# Tuning a nanobody against an SCP2 domain

The target is an SCP2 domain-containing protein from the Bacteroidota/Chlorobiota group.

Target sequence: MPRYASIDDVIASYPERFQPEKAQGVNDTVYMNLTGDSARDVVLHVNDGTLDIKQGETPEDATLTLTADADDWLKIENGELNPMMAMMSGKAKMRGSMPFAMKFMGMFGFSG

Starting nanobody (numbered sequentially, not by an antibody scheme): QVQLQESGGGLVQPGGSLRLSCAASGFIFSLSKMYWVRQAPEKGLEWVSTIYPEGSDAYYKDSVKGRFTVSRDNAKNTLYLQMNSLKPEDAAQYYCAKVQKLKIQNFKVDTNAYYRGQGTQVTVSS

Predicted structure:
């Protein structure tokens, strides 16, 4: 059964999933460039264990940029599309700091 | 409606202690993960501590471990922060906080991820 009914439900889940204890000393930005029919530009600002979410910005200097079709990202978050397969097939792309990408996944519980 | 009211701040000397309280209403406190955050002048919000609903799982910013203790009384809908061995760098406005439920639609939404009260001031000076 899918956990999220829409990409908006996924985005709204991030504040509760955020783990400040894993974000100490982090002052970084994640740009989620979600494309397609349900396109969203979502920016996550992580500062000293706090999270701020903005929509409608397209920063060029984000620490990490994730690009994926919003429907594909929804499938990834629902466990319906393997994230490794998505990266290998080009359905999801990450650009930026790989050390930070690993930290980012831990902050929101992706590593489990 | 979520309401959070902090109290217990004040002026203390280095090495002193304060106990902060946060009265909560408008949500099911006993099922909610709660936070303490702080803000020093001209700085952004900084996470201090997290406590889970059960009360036994608590996490702390590294610089306050061993000095601060977060606790909760679910029967009184009250969150506490016991602060011992206070240092000048702990001086800040302290807030209790709860994750804000976001409703994101096809328009811009700019928001901090937390509900918080007006805060209580902690001042540390010799």
């Amino acid at each position: 059964m899918p956990r999220y009914a829409s990409i908006d439900d996924v985005i709204a889940s991030y504040p509760e999933r955020f783990q400040p204890e894993k974000a100490q000393g982090v002052n970084d930005t994640v740009y989620m460039n979600l494309t397609g029919d349900s396109a969203r530009d979502v920016v996550l600002h992580v500062n000293d264990g706090t999270l701020d979410i903005k929509q409608g910005e397209t920063p060029e200097d984000a620490t990490l940029t994730l690009t994926a079709d919003a429907d594909d990202w929804l499938k990834i978050e629902n466990g319906e599309l393997n994230p490794m397969m998505a990266m290998m097939s080009g359905k999801a792309k990450m650009r930026g700091s790989m050390p930070f990408a690993m930290k980012f996944m831990g902050m929101f519980g992706f590593s489990g | 409606q979520v309401q959070l009211q902090e109290s217990g701040g004040g002026l203390v000397q280095p090495g002193g202690s304060l106990r902060l309280s946060c009265a909560a209403s408008g949500f099911i406190f006993s099922l909610s993960k709660m936070y303490w955050v702080r803000q020093a002048p001209e700085k952004g919000l900084e996470w201090v501590s997290t406590i889970y609903p059960e009360g036994s799982d608590a996490y702390y910013k590294d610089s306050v471990k061993g000095r601060f203790t977060v606790s909760r009384d679910n029967a009184k809908n009250t969150l506490y922060l016991q602060m011992n061995s206070l240092k000048p760098e702990d001086a800040a406005q302290y807030y209790c906080a709860k994750v804000q439920k976001l409703k994101i639609q096809n328009f811009k939404v700019d928001t901090n991820a937390y509900y918080r009260g007006q805060g209580t001031q902690v001042t540390v000076s010799s």

All structures and effects on binding here are computed by a structure prediction model, not measured.

## CDR3 and the neighbouring CDR2

What happens when the binder's CDR3 takes the swaps L102M, T111Y and Y114V?

Prediction: Binding is expected to weaken greatly relative to the starting design, which remains the template, meaning the best design so far. M102 keeps target A12 but trades P15 for I11 and I53. Y111 gains packing and a backbone hydrogen bond with target I53. Meanwhile, V114 loses the tyrosine's light contact with target F18 and L51, and binder D62 loses a hydrogen bond to target Q24. The losses may outweigh the gains, but no single swap can be blamed.

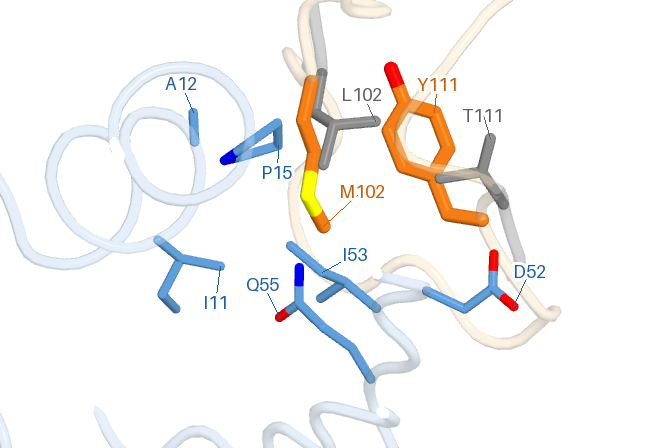
L102M and T111Y beside target I11, A12, P15 and I53, with old side chains gray, new ones orange and target residues blue. Dashes in these pictures mark polar contacts in a single prediction; a bond that most other predictions lack is treated as absent in the text.

How do A113I and Y114V, late in CDR3, affect the template?

Prediction: The pair is predicted to be very damaging. Binder A113 rests against target P15 in the template, whereas the mutant cannot be placed reliably on the target. Isoleucine may be too bulky here, though the loss of the neighbouring ring could also matter.

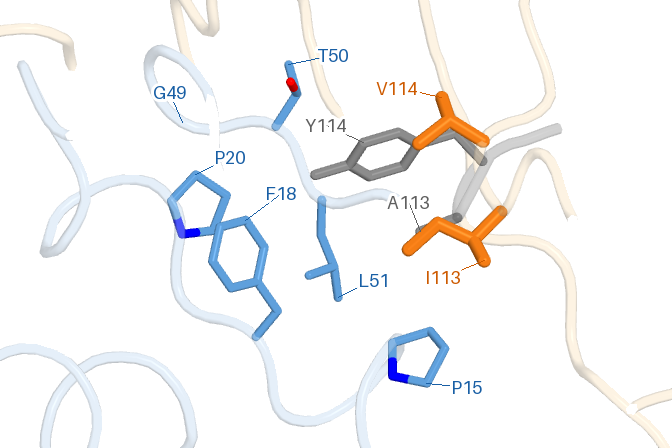
A113I and Y114V near target P15, F18, P20 and L51.

What comes of Y52K and Y59W in CDR2, with K108L in CDR3?

Prediction: These swaps are predicted to be tolerated, with no real gain, and are not kept. Binder position 52 has no lasting target contact as either residue. W59 lies against target E21 as the tyrosine does, and L108, like the lysine, only grazes target Q55. One aromatic ring seems able to stand in for the other.

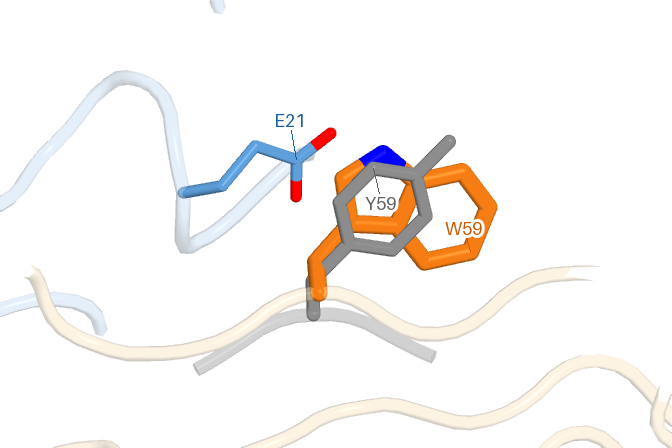
Y59W beside target E21.

How does a mutant with Y52R in CDR2 and V99Y and A113K in CDR3 fare?

Prediction: It is far inferior by the score. In the template, binder V99 sits against target P15 and E16, and binder A113 also meets that proline. The mutant has no dependable pose from which to read new contacts. Plausibly, a large ring and a long charged chain fit poorly where compact side chains approach the target helix.

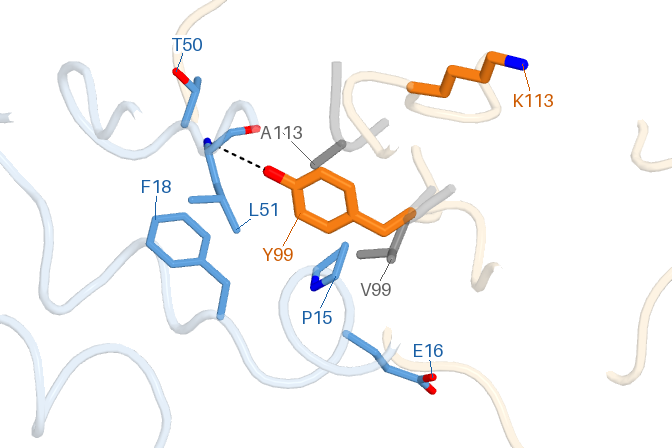
V99Y and A113K near target P15, E16 and F18.

## CDR3 along the target strand

What is the effect of F107K, T111V and A113V?

Prediction: The modelled interface improves, and this mutant becomes the template. V113 keeps the alanine's contact with target P15 and also reaches I53 on the target strand. Binder position 107 still only brushes target Q55, and position 111 still skims target D52 and I53. The modest extra hydrophobic reach of V113 is a reasonable explanation, although the swaps are not tested separately.

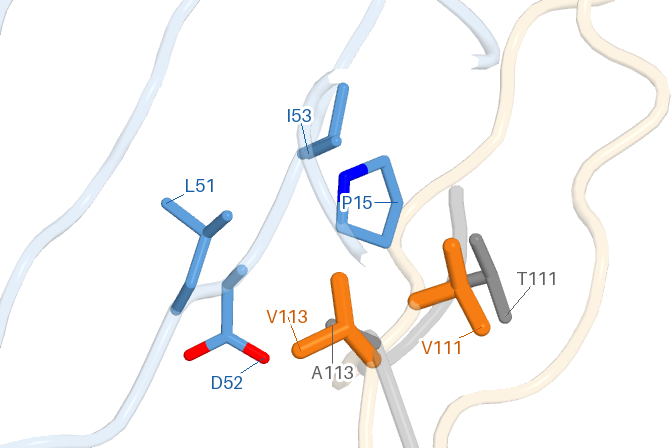
A113V and T111V with target P15, L51, D52 and I53.

What do I104Y, D110Q and N112W do to this template?

Prediction: They are predicted to weaken binding and are dropped. Y104 loses the isoleucine's hydrophobic contact with target I11. W112 only grazes target D52 and I53, without the backbone hydrogen bond that joins binder N112 to target D52. Q110 stays marginal, near target I53 and K54. Either loss could contribute, and the larger rings bring no extra packing.

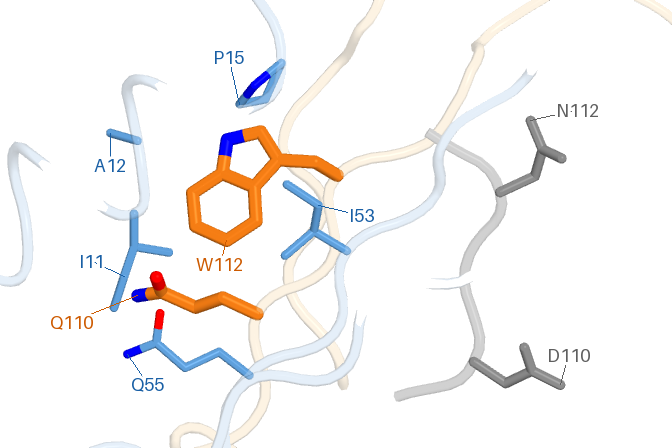
N112W and D110Q, with the old binder laid onto the new pose, near target I11, P15, I53 and Q55.

How does the template respond to I104L and D110S?

Prediction: This pair is predicted to strengthen binding, and both swaps are carried forward. L104 holds on to target I11 and adds Q55, while S110 settles against target K54, which the aspartate scarcely reaches. A reshaped aliphatic chain and a smaller polar one may let CDR3 lie closer to the strand.

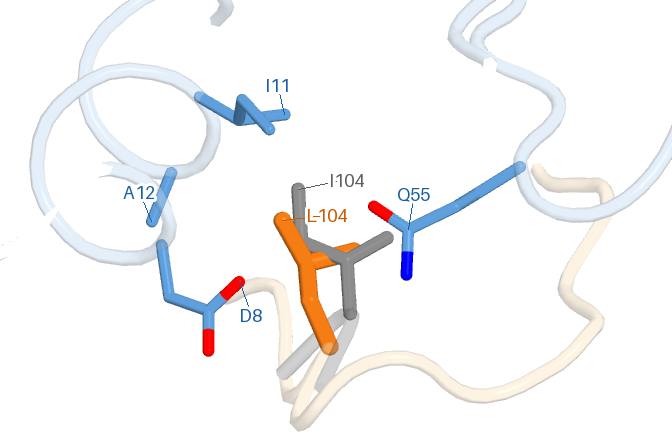
I104L among target D8, I11, A12 and Q55.

What follows from the consecutive swaps K107R, K108N and V109A?

Prediction: The modelled interface deteriorates sharply. R107 gains a backbone hydrogen bond with target G56 but brings its positive charge close to target R40. N108 remains peripheral, and A109 loses the valine's backbone bond with target Q55. Elsewhere, binder L104 leaves target Q55, and binder N112 loses packing and a hydrogen bond with target D52. Repulsion and looser strand pairing may both contribute.

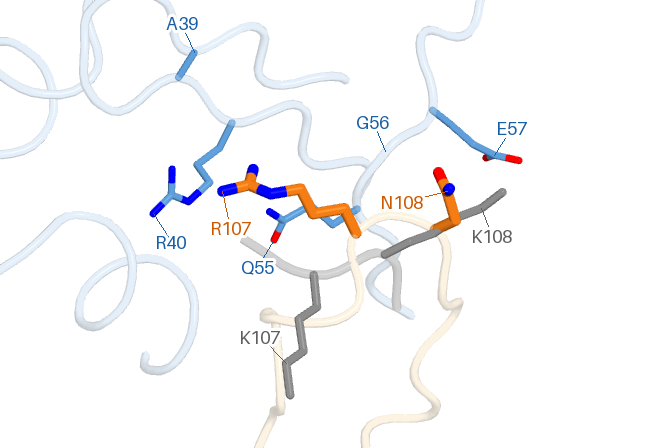
K107R and K108N near target R40, Q55, G56 and E57.

## Around target P15, P20 and the adjoining strand

Where do the CDR3 swaps L104P, V109T and Y114F leave the design?

Prediction: They are predicted to be severely damaging, and no reliable pose emerges. In the template, L104 touches target I11 and Q55, V109 pairs with the backbone of target Q55, and Y114 bonds to the backbone of target G49 while resting on T50. Proline restricts the backbone and could distort the loop, but its effect cannot be separated from the others.

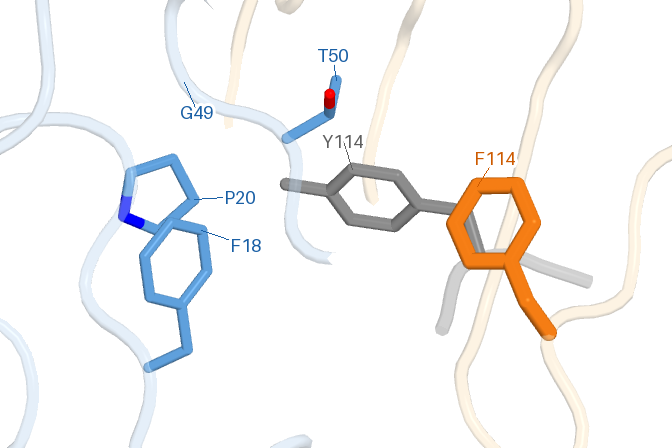
Y114F beside target F18, P20, G49 and T50.

What if Y114F comes instead with Y35W in CDR1 and L102V in CDR3?

Prediction: Predicted binding weakens greatly, and the model finds no convincing placement. The template sets binder Y35 against target P20 and binder L102 against target P15. Tryptophan might crowd the first proline, and valine might fall short of the second. With these companions, the mutant says little about F114 itself.

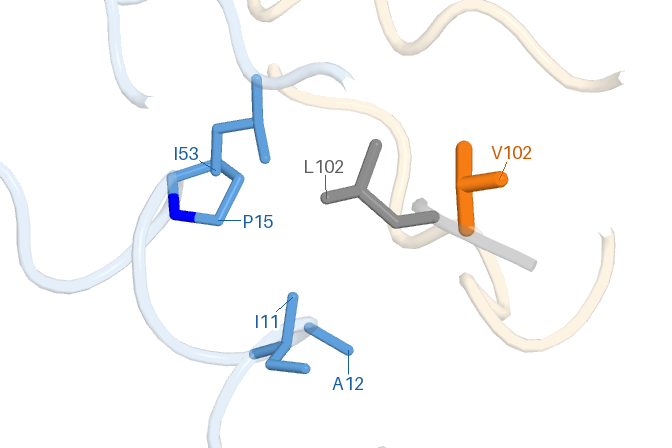
L102V near target I11, A12, P15 and I53.

How do V99A, L104I and K108P in CDR3 compare with the template?

Prediction: The mutant is about level by the score, so the template stays. A99 still meets target P15 and E16, suggesting that a methyl group suffices there. I104 touches target D8, I11 and A12, and P108 leans on target E57. New hydrogen bonds from binder K33, Y52 and Y114 to target F18, E21 and L51, respectively, may offset binder N112 losing its hold on target D52.

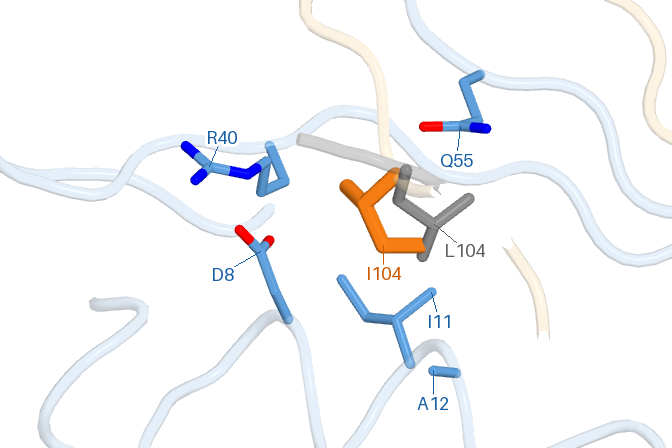
L104I with target D8, I11, A12 and Q55.

What results from S110Y and Y114G, which add one ring to CDR3 and remove another?

Prediction: The exchange is predicted to be tolerated, with little net change, and is not adopted. G114 gives up target G49 and T50, and the pose shifts. Y110 trades target K54 for A12, P15 and I53, pairing with the I53 backbone. Binder K108 gains a backbone bond with target Q55, while binder L45, L102 and L104 lose packing. The new contacts seem to compensate for the old ones.

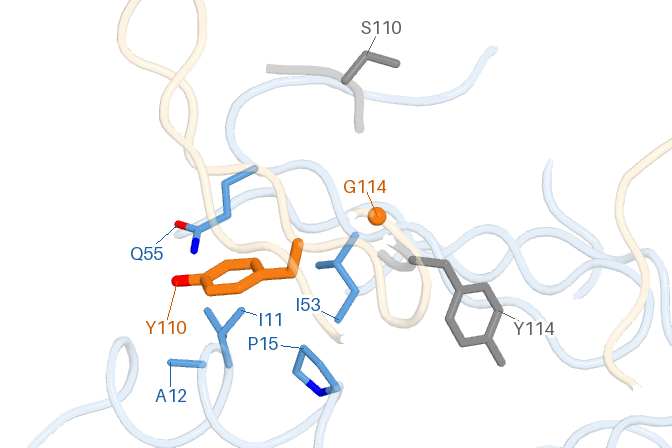
S110Y and Y114G, with the old binder laid onto the new pose, near target A12, P15 and I53.

What do V99P, Q100D and N112G do on the two flanks of CDR3?

Prediction: This mutant is far inferior by the score. P99 retains target P15 and E16, and D100, like the glutamine, hardly reaches target P15. G112, however, loses the asparagine's hydrogen bonds to target D52. Binder V113 picks up packing on that aspartate but loses its backbone bond with target L51. Flexible glycine may loosen the strand pairing, and a new bond from binder K33 to target F18 does not rescue the mutant.

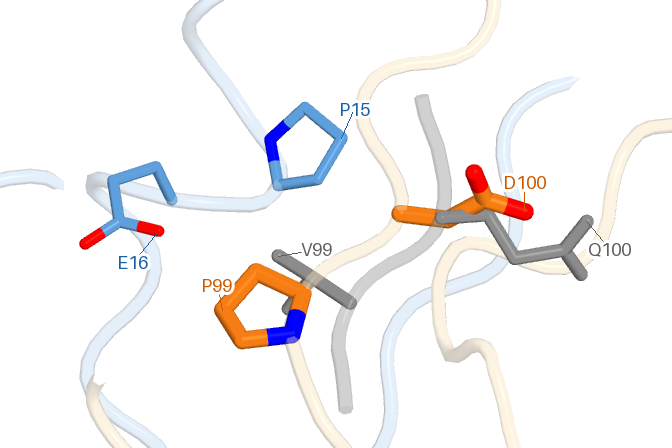
V99P and Q100D beside target P15 and E16.

How does the interface take Y59A in CDR2, with V99I and Q105A in CDR3?

Prediction: It deteriorates markedly in the model. A59 all but loses target E21, I99 keeps target P15 but not E16, and A105 gives up a faint contact with target D8. The pose shifts, costing hydrogen bonds from binder N112 and V113 to target D52 and L51. Changes facing the helices may thus unsettle the strand as well.

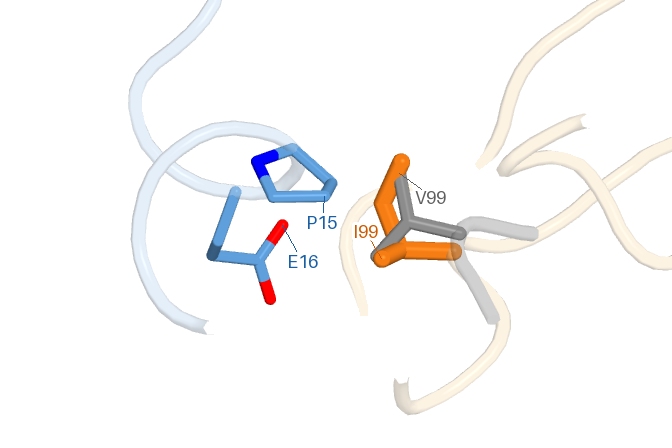
V99I beside target P15 and E16.

What happens when V99A, K108G and Y114F are combined in CDR3?

Prediction: The combination is predicted to be advantageous and becomes the template. A99 preserves contact with target P15 and E16. G108 forms a backbone bond with target Q55, perhaps helped by glycine's conformational freedom. Lacking a hydroxyl, F114 drops the bond to target G49 but lies against P20 as well as T50.

Elsewhere, binder K33 gains a bond to the backbone of target F18, binder L102 reaches target I11, and binder L104 trades target Q55 for D8. Binder W47 and D62 lose bonds to target D48 and Q24. The credit belongs to the swaps as a set.

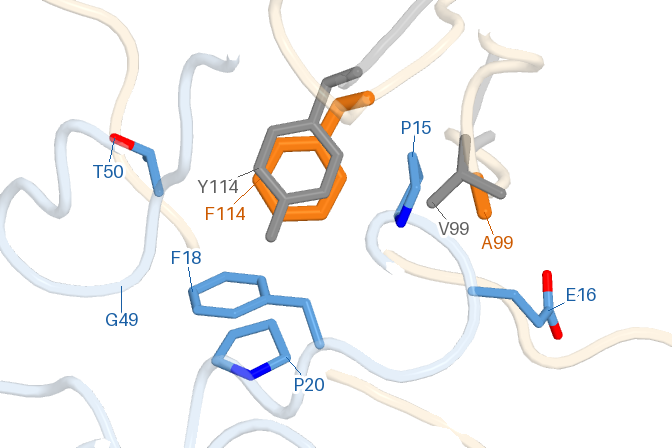
Y114F and V99A with target P15, E16, P20, G49 and T50.

## CDR2 and the CDR3 strand pairing

What is the effect of binder T50Q in CDR2, with G108D and N112G in CDR3?

Prediction: These swaps are predicted to weaken binding substantially. Binder Q50 gains packing on target P20 and a hydrogen bond to E21, and binder W47 and L104 recover earlier contacts. But D108 loses the backbone bond with target Q55, G112 loses the bonds to target D52, and binder K33 and L102 also shed contacts. The gains apparently cannot replace the pairing along the strand.

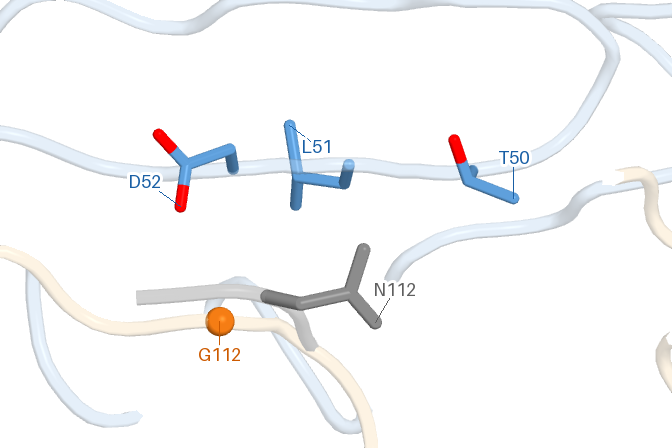
N112G near target T50, L51 and D52.

How does a mutant with Y52F in CDR2 and N112L in CDR3 fare?

Prediction: By the score it is greatly inferior, and its placement is uncertain. In the template, binder Y52 only skims target Q19 and E21, whereas binder N112 hydrogen-bonds to target D52. Leucine is close to asparagine in size but lacks its polar amide, making N112L the likelier cause, though it is not isolated.

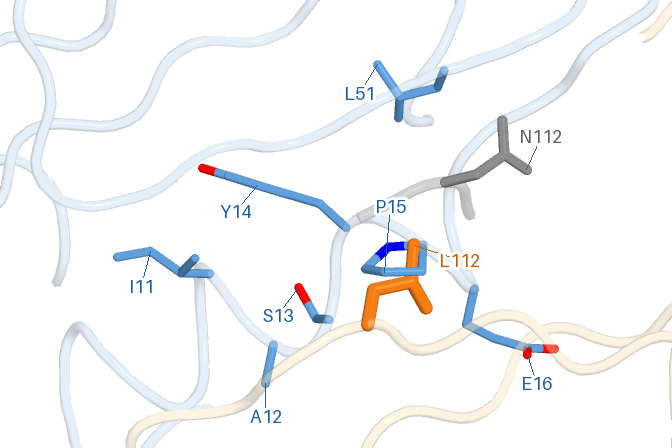
N112L, with the mutant laid onto the earlier design's pose, near target I11, A12, P15 and L51.

What comes of binder T50F and Y59N in CDR2, with V113W in CDR3?

Prediction: The set is predicted to be highly damaging and yields no trustworthy pose. In the template, V113 nestles among target P15, L51 and I53 and pairs with the L51 backbone, so tryptophan probably overfills the site. Removing binder Y59's ring from target E21, or adding a ring at binder position 50 near target P20, could also hurt.

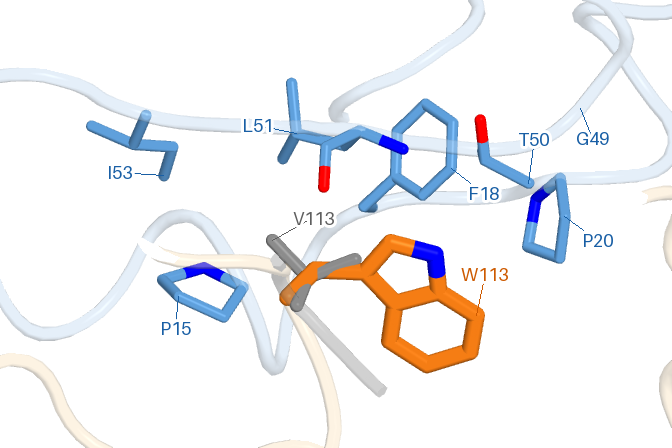
V113W among target P15, F18, L51 and I53.

## What this target wants from a binder

The best design carries V99A, I104L, F107K, K108G, D110S, T111V, A113V and Y114F. It is far superior to the start by the score, and its interface is predicted with confidence.

Final sequence: QVQLQESGGGLVQPGGSLRLSCAASGFIFSLSKMYWVRQAPEKGLEWVSTIYPEGSDAYYKDSVKGRFTVSRDNAKNTLYLQMNSLKPEDAAQYYCAKAQKLKLQNKGVSVNVFYRGQGTQVTVSS

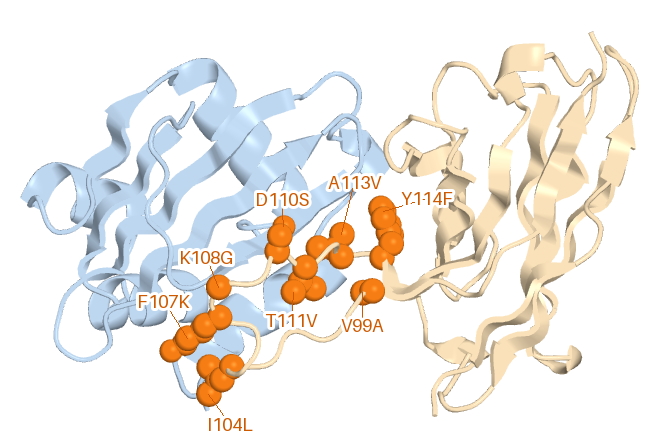
The whole final complex, with the target pale blue, the binder pale orange and side chains that differ from the start as orange spheres.

The predictions favor a CDR3 that runs along the target strand, with binder G108, V111 and V113 making backbone hydrogen bonds to target Q55, I53 and L51. Binder N112 adds polar bonds to target D52, and every mutant that replaces it is inferior, though always with other swaps present.

Around target P15, they favor compact hydrophobic side chains: alanine or valine at binder position 99, valine at 113, and leucine at 102, which also reaches target I11, A12 and I53. Binder L104 lies against target D8. The rings of binder Y35, W47, Y59 and F114 cover the target's P20 and E21 patch. Around these, binder K33 bonds to the backbone of target E16 and F18, binder K61 forms a salt bridge with target D48, and binder D62 bonds to target Q24.

The predictions argue against bulky residues at binder positions 99 and 113, and against losing strand bonds or the ring at 114 without compensating contacts. Positive charge near target R40 deserves caution, although the best design keeps K107 there. Because every mutant combines swaps, these preferences are inferences from patterns across the designs.